The target was a KTSC domain-containing protein from an Ignavibacteriota bacterium.

Target sequence: MPEFKIINVTSSSIKSYGYDKQLRILRVWFLNGHVYDYIDVPNRIFERLQESPSKGEYINRIIKEFIFRKIA

Starting nanobody, numbered sequentially along the chain: EVQLVESGGGLVQAGGSLRLSCAASGRTSSIKIVGWFRQAPGKERTFVARIRRSSGSTYYADSVKGRFTISRDNAKNTVYLQMNSLKPEDTAIYYCAAQVVTSSGTAQLYWGQGTQVTVSS

A model of the two together, with the target as the first chain:
């Protein structure tokens, strides 16, 4: 089971995200109610997301290019 | 750039088997992960399985565990999806997807055109 520290985001599309370093899963909660897991996301990519000036833009441009699974 | 071509789809009776192939060409050394997705009529594209190119590590959607097997032949740049015990609900267009590492160290996902699988009762 993934264990996430939830990080809230001020964004037009993203509510929050969480990363499990052991499983390499990035979970994103979208404002429209959808929830996605992005699979096999390396820690360095998560660190770049954390450093990004726009979390929403980074997720849409970079994170969405990873293998994904819709959770909700 | 990477090109993906799926093959092996077709019509099969419930309980039957099919083997899908995903042949990659272009800059194939940059491919890290190959996956299969499927899209049933009127539904969104959903995850089926993926395999890591280097380790052979696999991961499956719950709905296909025990029935489907993803495998690879790195020498042929080809990934397979063996589908056994097929059910009508497996009817979909099956898409191959390849994740490559970009020059900036991020990822780019490339998609094939899909192959139709139809399972009749």
């Amino acid at each position: 089971m993934p264990e996430f520290k939830i990080i809230n985001v001020t964004s037009s599309s993203i509510k929050s995200y969480g990363y499990d370093k052991q499983l390499r899963i990035l979970r994103v909660w979208f404002l429209n109610g959808h929830v996605y897991d992005y699979i096999d996301v390396p820690n360095r990519i998560f660190e770049r997301l954390q450093e990004s000036p726009s979390k929403g833009e980074y997720i849409n441009r970079i994170i969405k290019e990873f293998i994904f699974r819709k959770i909700a | 750039e990477v090109q993906l071509v799926e093959s092996g789809g077709g019509l099969v009776q419930a309980g039957g088997s099919l083997r899908l192939s995903c042949a990659a060409s272009g800059r194939t050394s940059s491919i890290k992960i190959v996956g299969w997705f499927r899209q049933a009529p009127g539904k969104e594209r959903t995850f089926v399985a993926r395999i890591r190119r280097s380790s052979g590590s696999t991961y499956y959607a719950d709905s296909v565990k025990g029935r489907f097997t993803i495998s690879r032949d790195n020498a042929k740049n080809t990934v397979y999806l063996q589908m056994n015990s097929l059910k009508p609900e497996d009817t979909a267009i099956y898409y191959c997807a390849a994740q490559v590492v970009t020059s900036s160290g991020t990822a780019q996902l490339y998609w094939g055109q899909g192959t139709q699988v139809t399972v009749s009762s």

Every structure and binding outcome here was predicted by computation, not measured.

## Candidate 1: A97I and L109D

Once A97I and L109D were made in the starting binder, the predicted interaction was severely undermined. The binder's L109, in CDR3, had rested against target E65, I67 and F68, while A97 only grazed I67. No reliable complex emerged. Aspartate plausibly suited that partly greasy, partly acidic patch poorly, though isoleucine may also have crowded it.

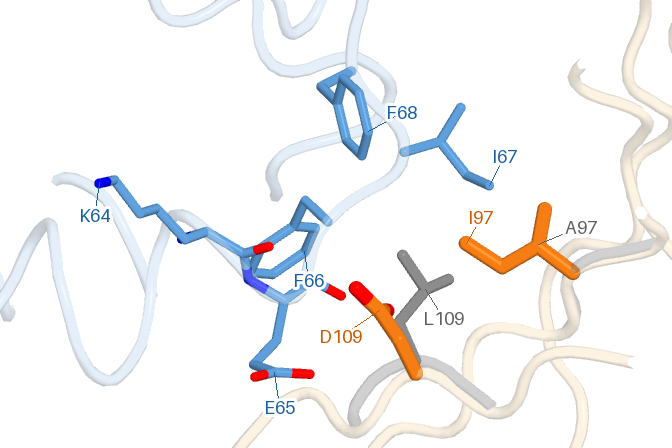
L109D and A97I, overlaid on the earlier pose near target E65, I67 and F68, with old side chains gray, new ones orange and target residues blue. Dashes in these pictures mark polar contacts in a single prediction; the text counts only contacts that most of the models share.

## Candidate 2: R52W and Q99L

Next came R52W with Q99L, and predicted binding worsened sharply. The binder's R52, in CDR2, had formed a salt bridge with target D40, and its Q99, in CDR3, had hydrogen-bonded to the backbone of target I67. Neither replacement could reproduce those interactions, and the model found no convincing pose.

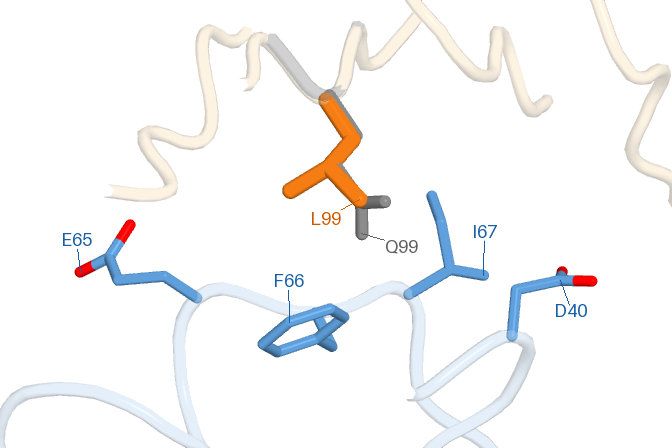
Q99L, overlaid on the earlier pose near target F66 and I67.

## Candidate 3: R52L and Q99K

With R52L and Q99K, the binder was likely far looser than the incumbent, still the starting design. Its placement was uncertain. Leucine could not pair with target D40, and lysine, unlike glutamine, could donate hydrogen bonds but not accept them. Either change might have been responsible.

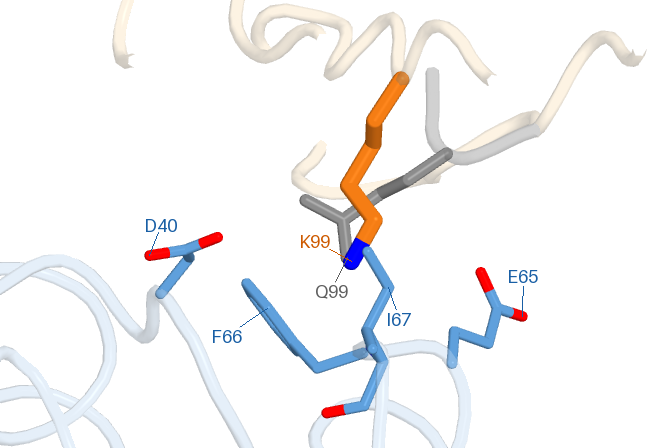
Q99K beside target D40, F66 and I67.

## Candidate 4: R50H and Y59F

For R50H and Y59F, both in CDR2, predicted binding was much higher. Binder position 50 gave up its salt bridge to target D40, and the histidine instead lay against target R69 and hydrogen-bonded to it. Position 59 lost its hydrogen bond to R69 and its contact with target I39, and now packed on R69. Flat rings can stack well against arginine, which may explain the gain, although neither mutation was tested alone.

Elsewhere, the binder's Q99 gained a hydrogen bond to the target's I39 backbone. Binder I33 and Q99 settled against target I67 as framework F37 and F47 left it. This design became the incumbent.

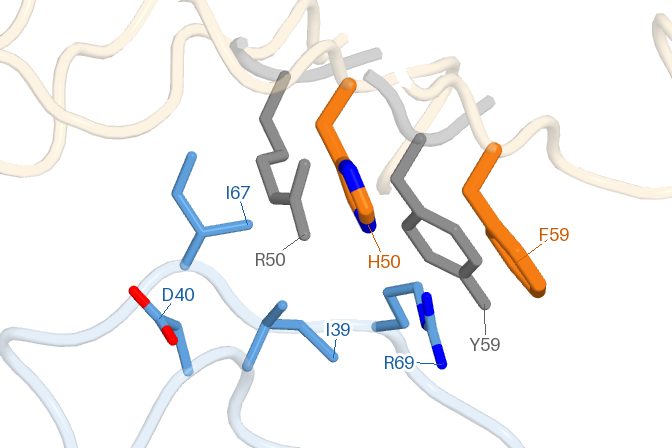
R50H and Y59F beside target I39, D40 and R69.

## Candidate 5: H50R and Q99L

The H50R and Q99L variant was predicted to engage the target far less strongly than the incumbent did. No dependable pose resulted. It removed the histidine that met target R69, along with the amide that bound the target backbone at I39 and I67. Arginine at 50 had allowed a complex in the starting design, so suspicion leaned toward the leucine.

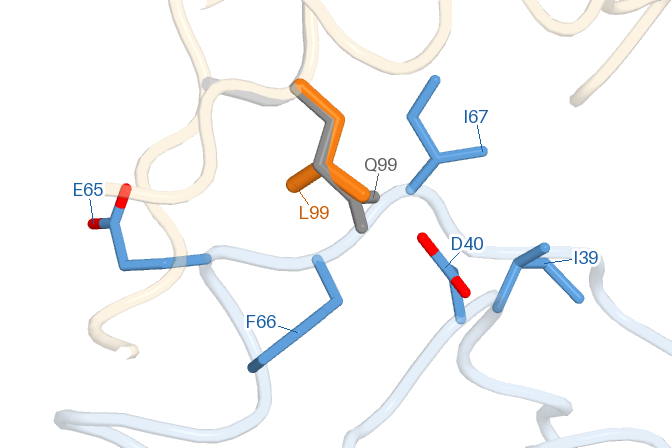
Q99L, overlaid on the earlier pose near target I39, F66 and I67.

## Candidate 6: I33Y and Q99R

Once I33Y and Q99R were introduced, the modelled interaction was greatly weakened. The binder's I33, in CDR1, had nestled against target D40 and I67, and Q99 also touched I67. Two larger side chains may have overfilled that space, but there was no trustworthy structure to check.

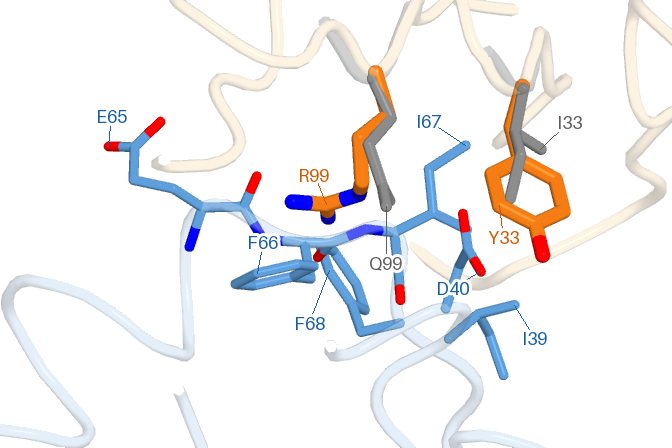
Q99R and I33Y, overlaid on the earlier pose near target I39, D40 and I67.

## Candidate 7: Q99K and G105S

The mutations here were Q99K and G105S, and expected binding fell steeply. The binder's G105, in CDR3, had only brushed target P42, R44 and I45. The complex could not be modelled with confidence. Losing glutamine's backbone bonds was a plausible cause, though serine might also have restricted the loop.

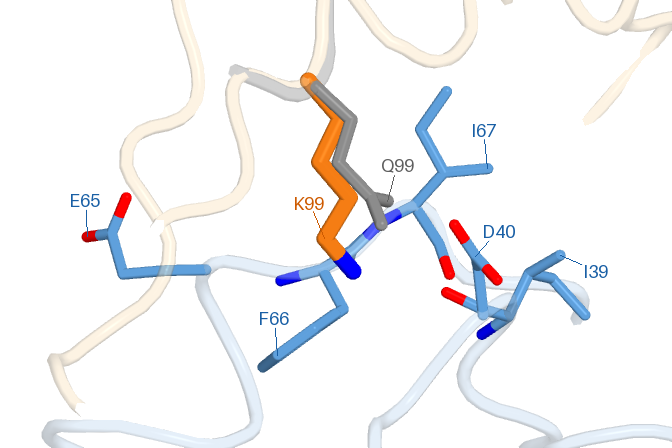
Q99K, overlaid on the earlier pose near target I39, F66 and I67.

## Candidate 8: G35D and L109N

G35D with L109N gave a binder likely much looser than the incumbent. Binder G35, in CDR1, had sat at the edge of target I67, which L109 also covered. No credible pose was found. Both mutations put polar groups beside a hydrophobic residue, where shedding water was probably costly.

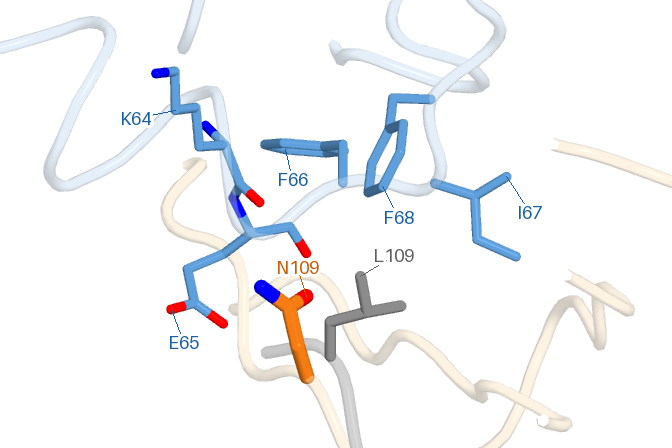
L109N, overlaid on the earlier pose near target E65, I67 and F68.

## Candidate 9: F59M and T106H

For F59M and T106H, computed binding was much lower. Binder M59 scarcely reached target R69, and H50 lost its hold on that arginine too. In CDR3, position 106 traded packing on target I45 for packing on I62 and a hydrogen bond to R48, while binder S104 gained backbone bonds to target R44 and R48. These additions apparently did not offset the losses around R69.

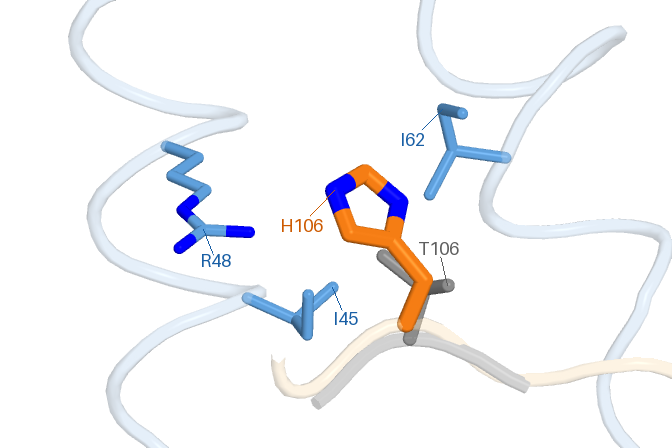
T106H beside target I45, R48 and I62.

## Candidate 10: Q99L and G105S

The variant carrying Q99L and G105S bound far less strongly than the incumbent in the prediction. Its pose was unreliable. Leucine was near glutamine in size but could not hydrogen-bond to the target's I39 and I67 backbone, hinting that bulk alone was insufficient. The serine's share remained unknown.

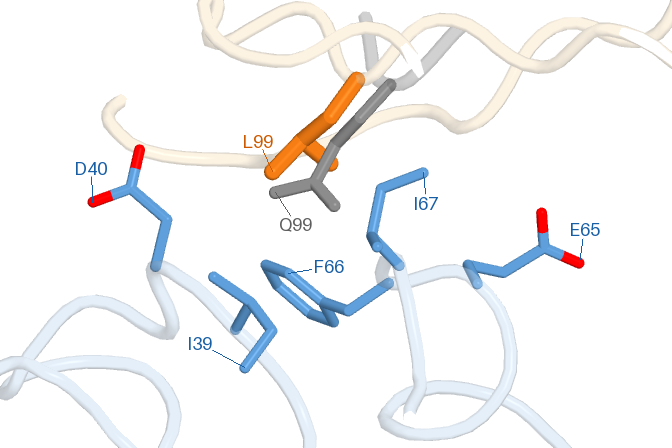
Q99L beside target I39, F66 and I67.

## Candidate 11: G105P and L109R

Once G105P and L109R were in place, the predicted interaction suffered badly. Binder P105 touched target I62. Binder R109 kept leucine's packing partners, added target F66 and bonded to the target backbone at K64 and F66. However, its own backbone bond to target E65 disappeared, and binder A107 left F66. The contacts did not readily explain so large a drop, though proline may have strained the loop.

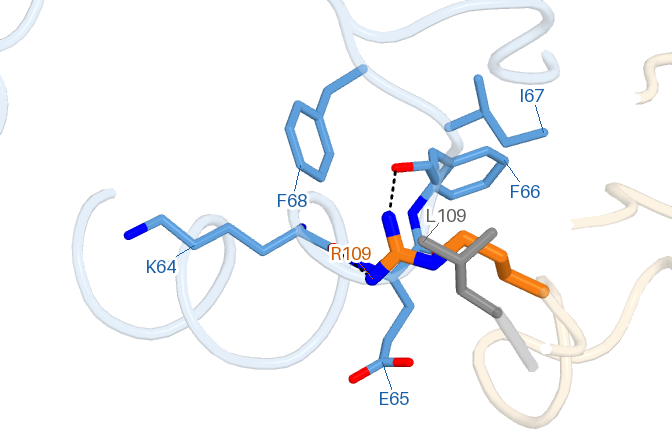
L109R beside target K64, E65, F66, I67 and F68.

## Candidate 12: F59Y and Q99K

This time the mutations were F59Y and Q99K, and modelled binding deteriorated greatly. No clear placement emerged. The tyrosine, where F59 had met target R69, merely restored the starting residue. Lysine in place of the backbone-binding glutamine therefore seemed the likelier cause.

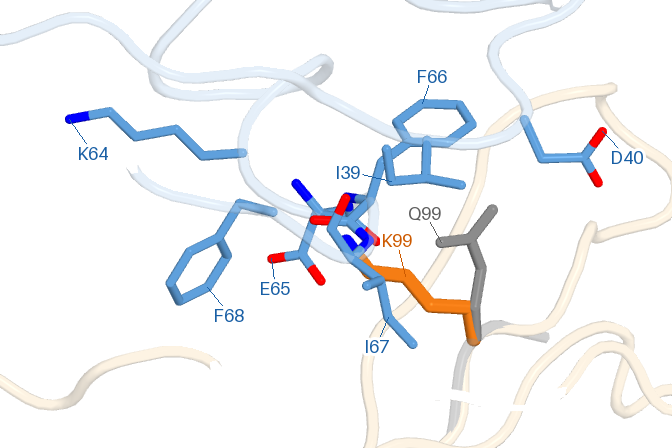
Q99K, overlaid on the earlier pose near target I39, F66 and I67.

## Candidate 13: F59M and A97G

With F59M and A97G, the binder was probably far looser than the incumbent. Yet M59 still packed on target R69, G97 grazed target I67 as alanine had, and binder F37 regained I67. The contacts left the result unexplained. Methionine may have been a poor substitute for a ring, or glycine may have loosened the base of CDR3.

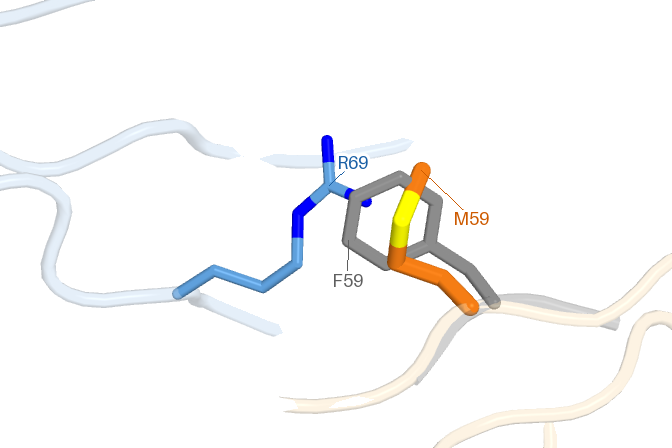
F59M beside target R69.

## Candidate 14: Q108K and L109N

For Q108K and L109N, expected binding was far lower. Binder Q108 had made only glancing contact with target E65, whereas L109 had covered E65, I67 and F68. The pose was too uncertain to read, but any attraction between lysine and E65 evidently failed to make up for what was lost.

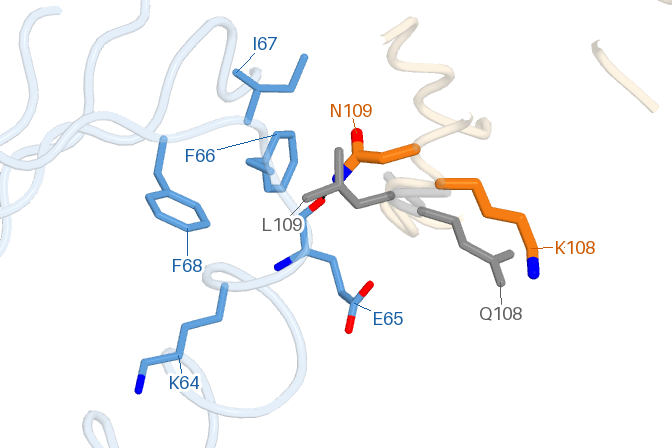
L109N and Q108K beside target E65, I67 and F68.

## Candidate 15: I33V and R52Y

The I33V and R52Y variant was predicted to engage the target more strongly than the incumbent did. The smaller V33 kept its contacts with target D40 and I67. Binder Y52 exchanged the salt bridge to D40 for packing on target I39 and D40. Binder H50 also reached I39, and S104 made a backbone bond to target R48.

Covering hydrophobic I39 may have been worth more than the charge pair, although the two mutations could not be separated. Both were carried forward in the new incumbent.

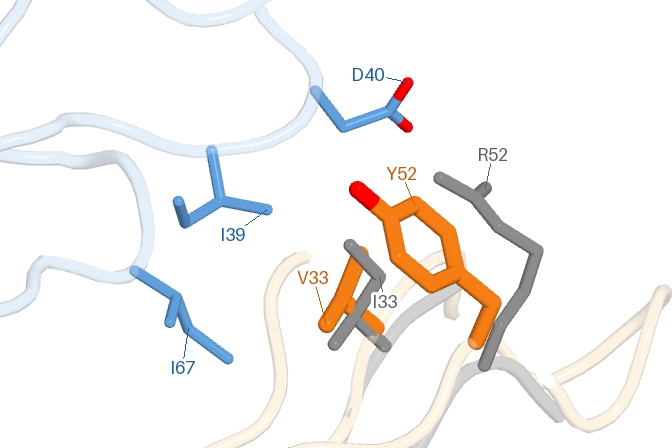
I33V and R52Y beside target I39, D40 and I67.

## Candidate 16: Q99N and A107G

Once Q99N and A107G were made, the computed interaction was heavily undermined. Asparagine kept the amide but was one carbon shorter, and it bonded to the target backbone at E65 instead of I39 and I67. Binder G107 only skimmed target F66, where alanine had packed. Binder T106 and L109 also lost target I62 and F68, respectively. Despite some new packing elsewhere, CDR3 seemed less well seated.

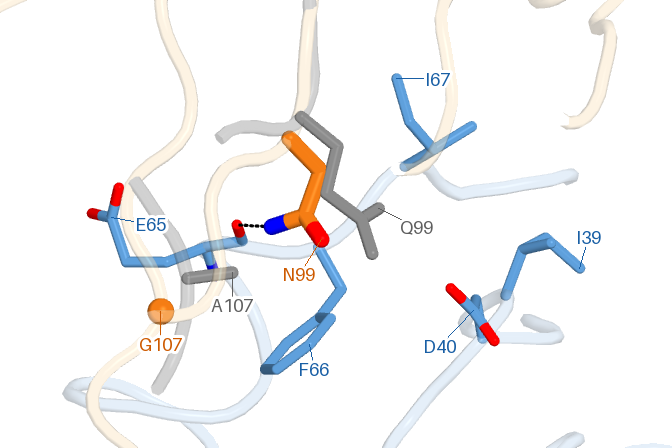
Q99N and A107G beside target I39, E65, F66 and I67.

## What the predictions favored

The best design was candidate 15, carrying I33V, R50H, R52Y and Y59F. It had a confidently modelled interface and was predicted to bind far better than the start.

Final sequence: EVQLVESGGGLVQAGGSLRLSCAASGRTSSIKVVGWFRQAPGKERTFVAHIYRSSGSTFYADSVKGRFTISRDNAKNTVYLQMNSLKPEDTAIYYCAAQVVTSSGTAQLYWGQGTQVTVSS

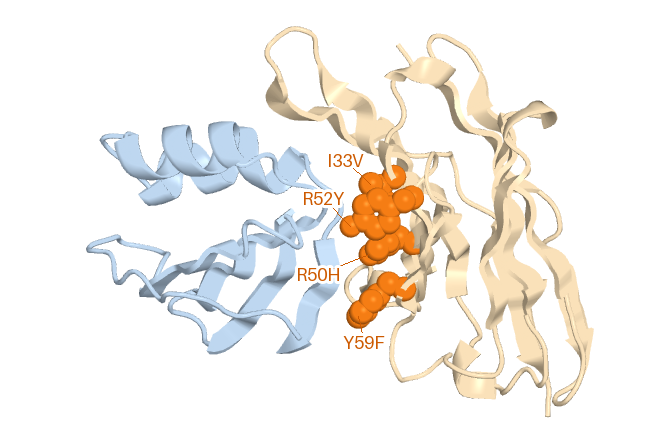
The whole final complex, with the target pale blue, the binder pale orange and side chains that differ from the start as orange spheres.

Because mutations always came in pairs, each preference remained an inference. The predictions favored glutamine at binder position 99, long enough to bond with the target backbone at I39 and I67. They favored leucine at 109, against target E65, I67 and F68. In CDR2, they favored rings: H50 and F59 on target R69, and Y52 over target I39 and D40. A compact hydrophobic residue suited position 33, beside target I67.

Around that core, binder T106 and A107 covered target I45, I62 and F66, framework F37 and W111 met target F68, F47 met target R69, and E44 paired with target K70.

The predictions argued against replacing binder Q99, putting polar or charged residues at 109, using methionine at 59 or disturbing G105. Salt bridges to target D40 appeared dispensable, and new hydrogen bonds did not by themselves ensure better predicted binding.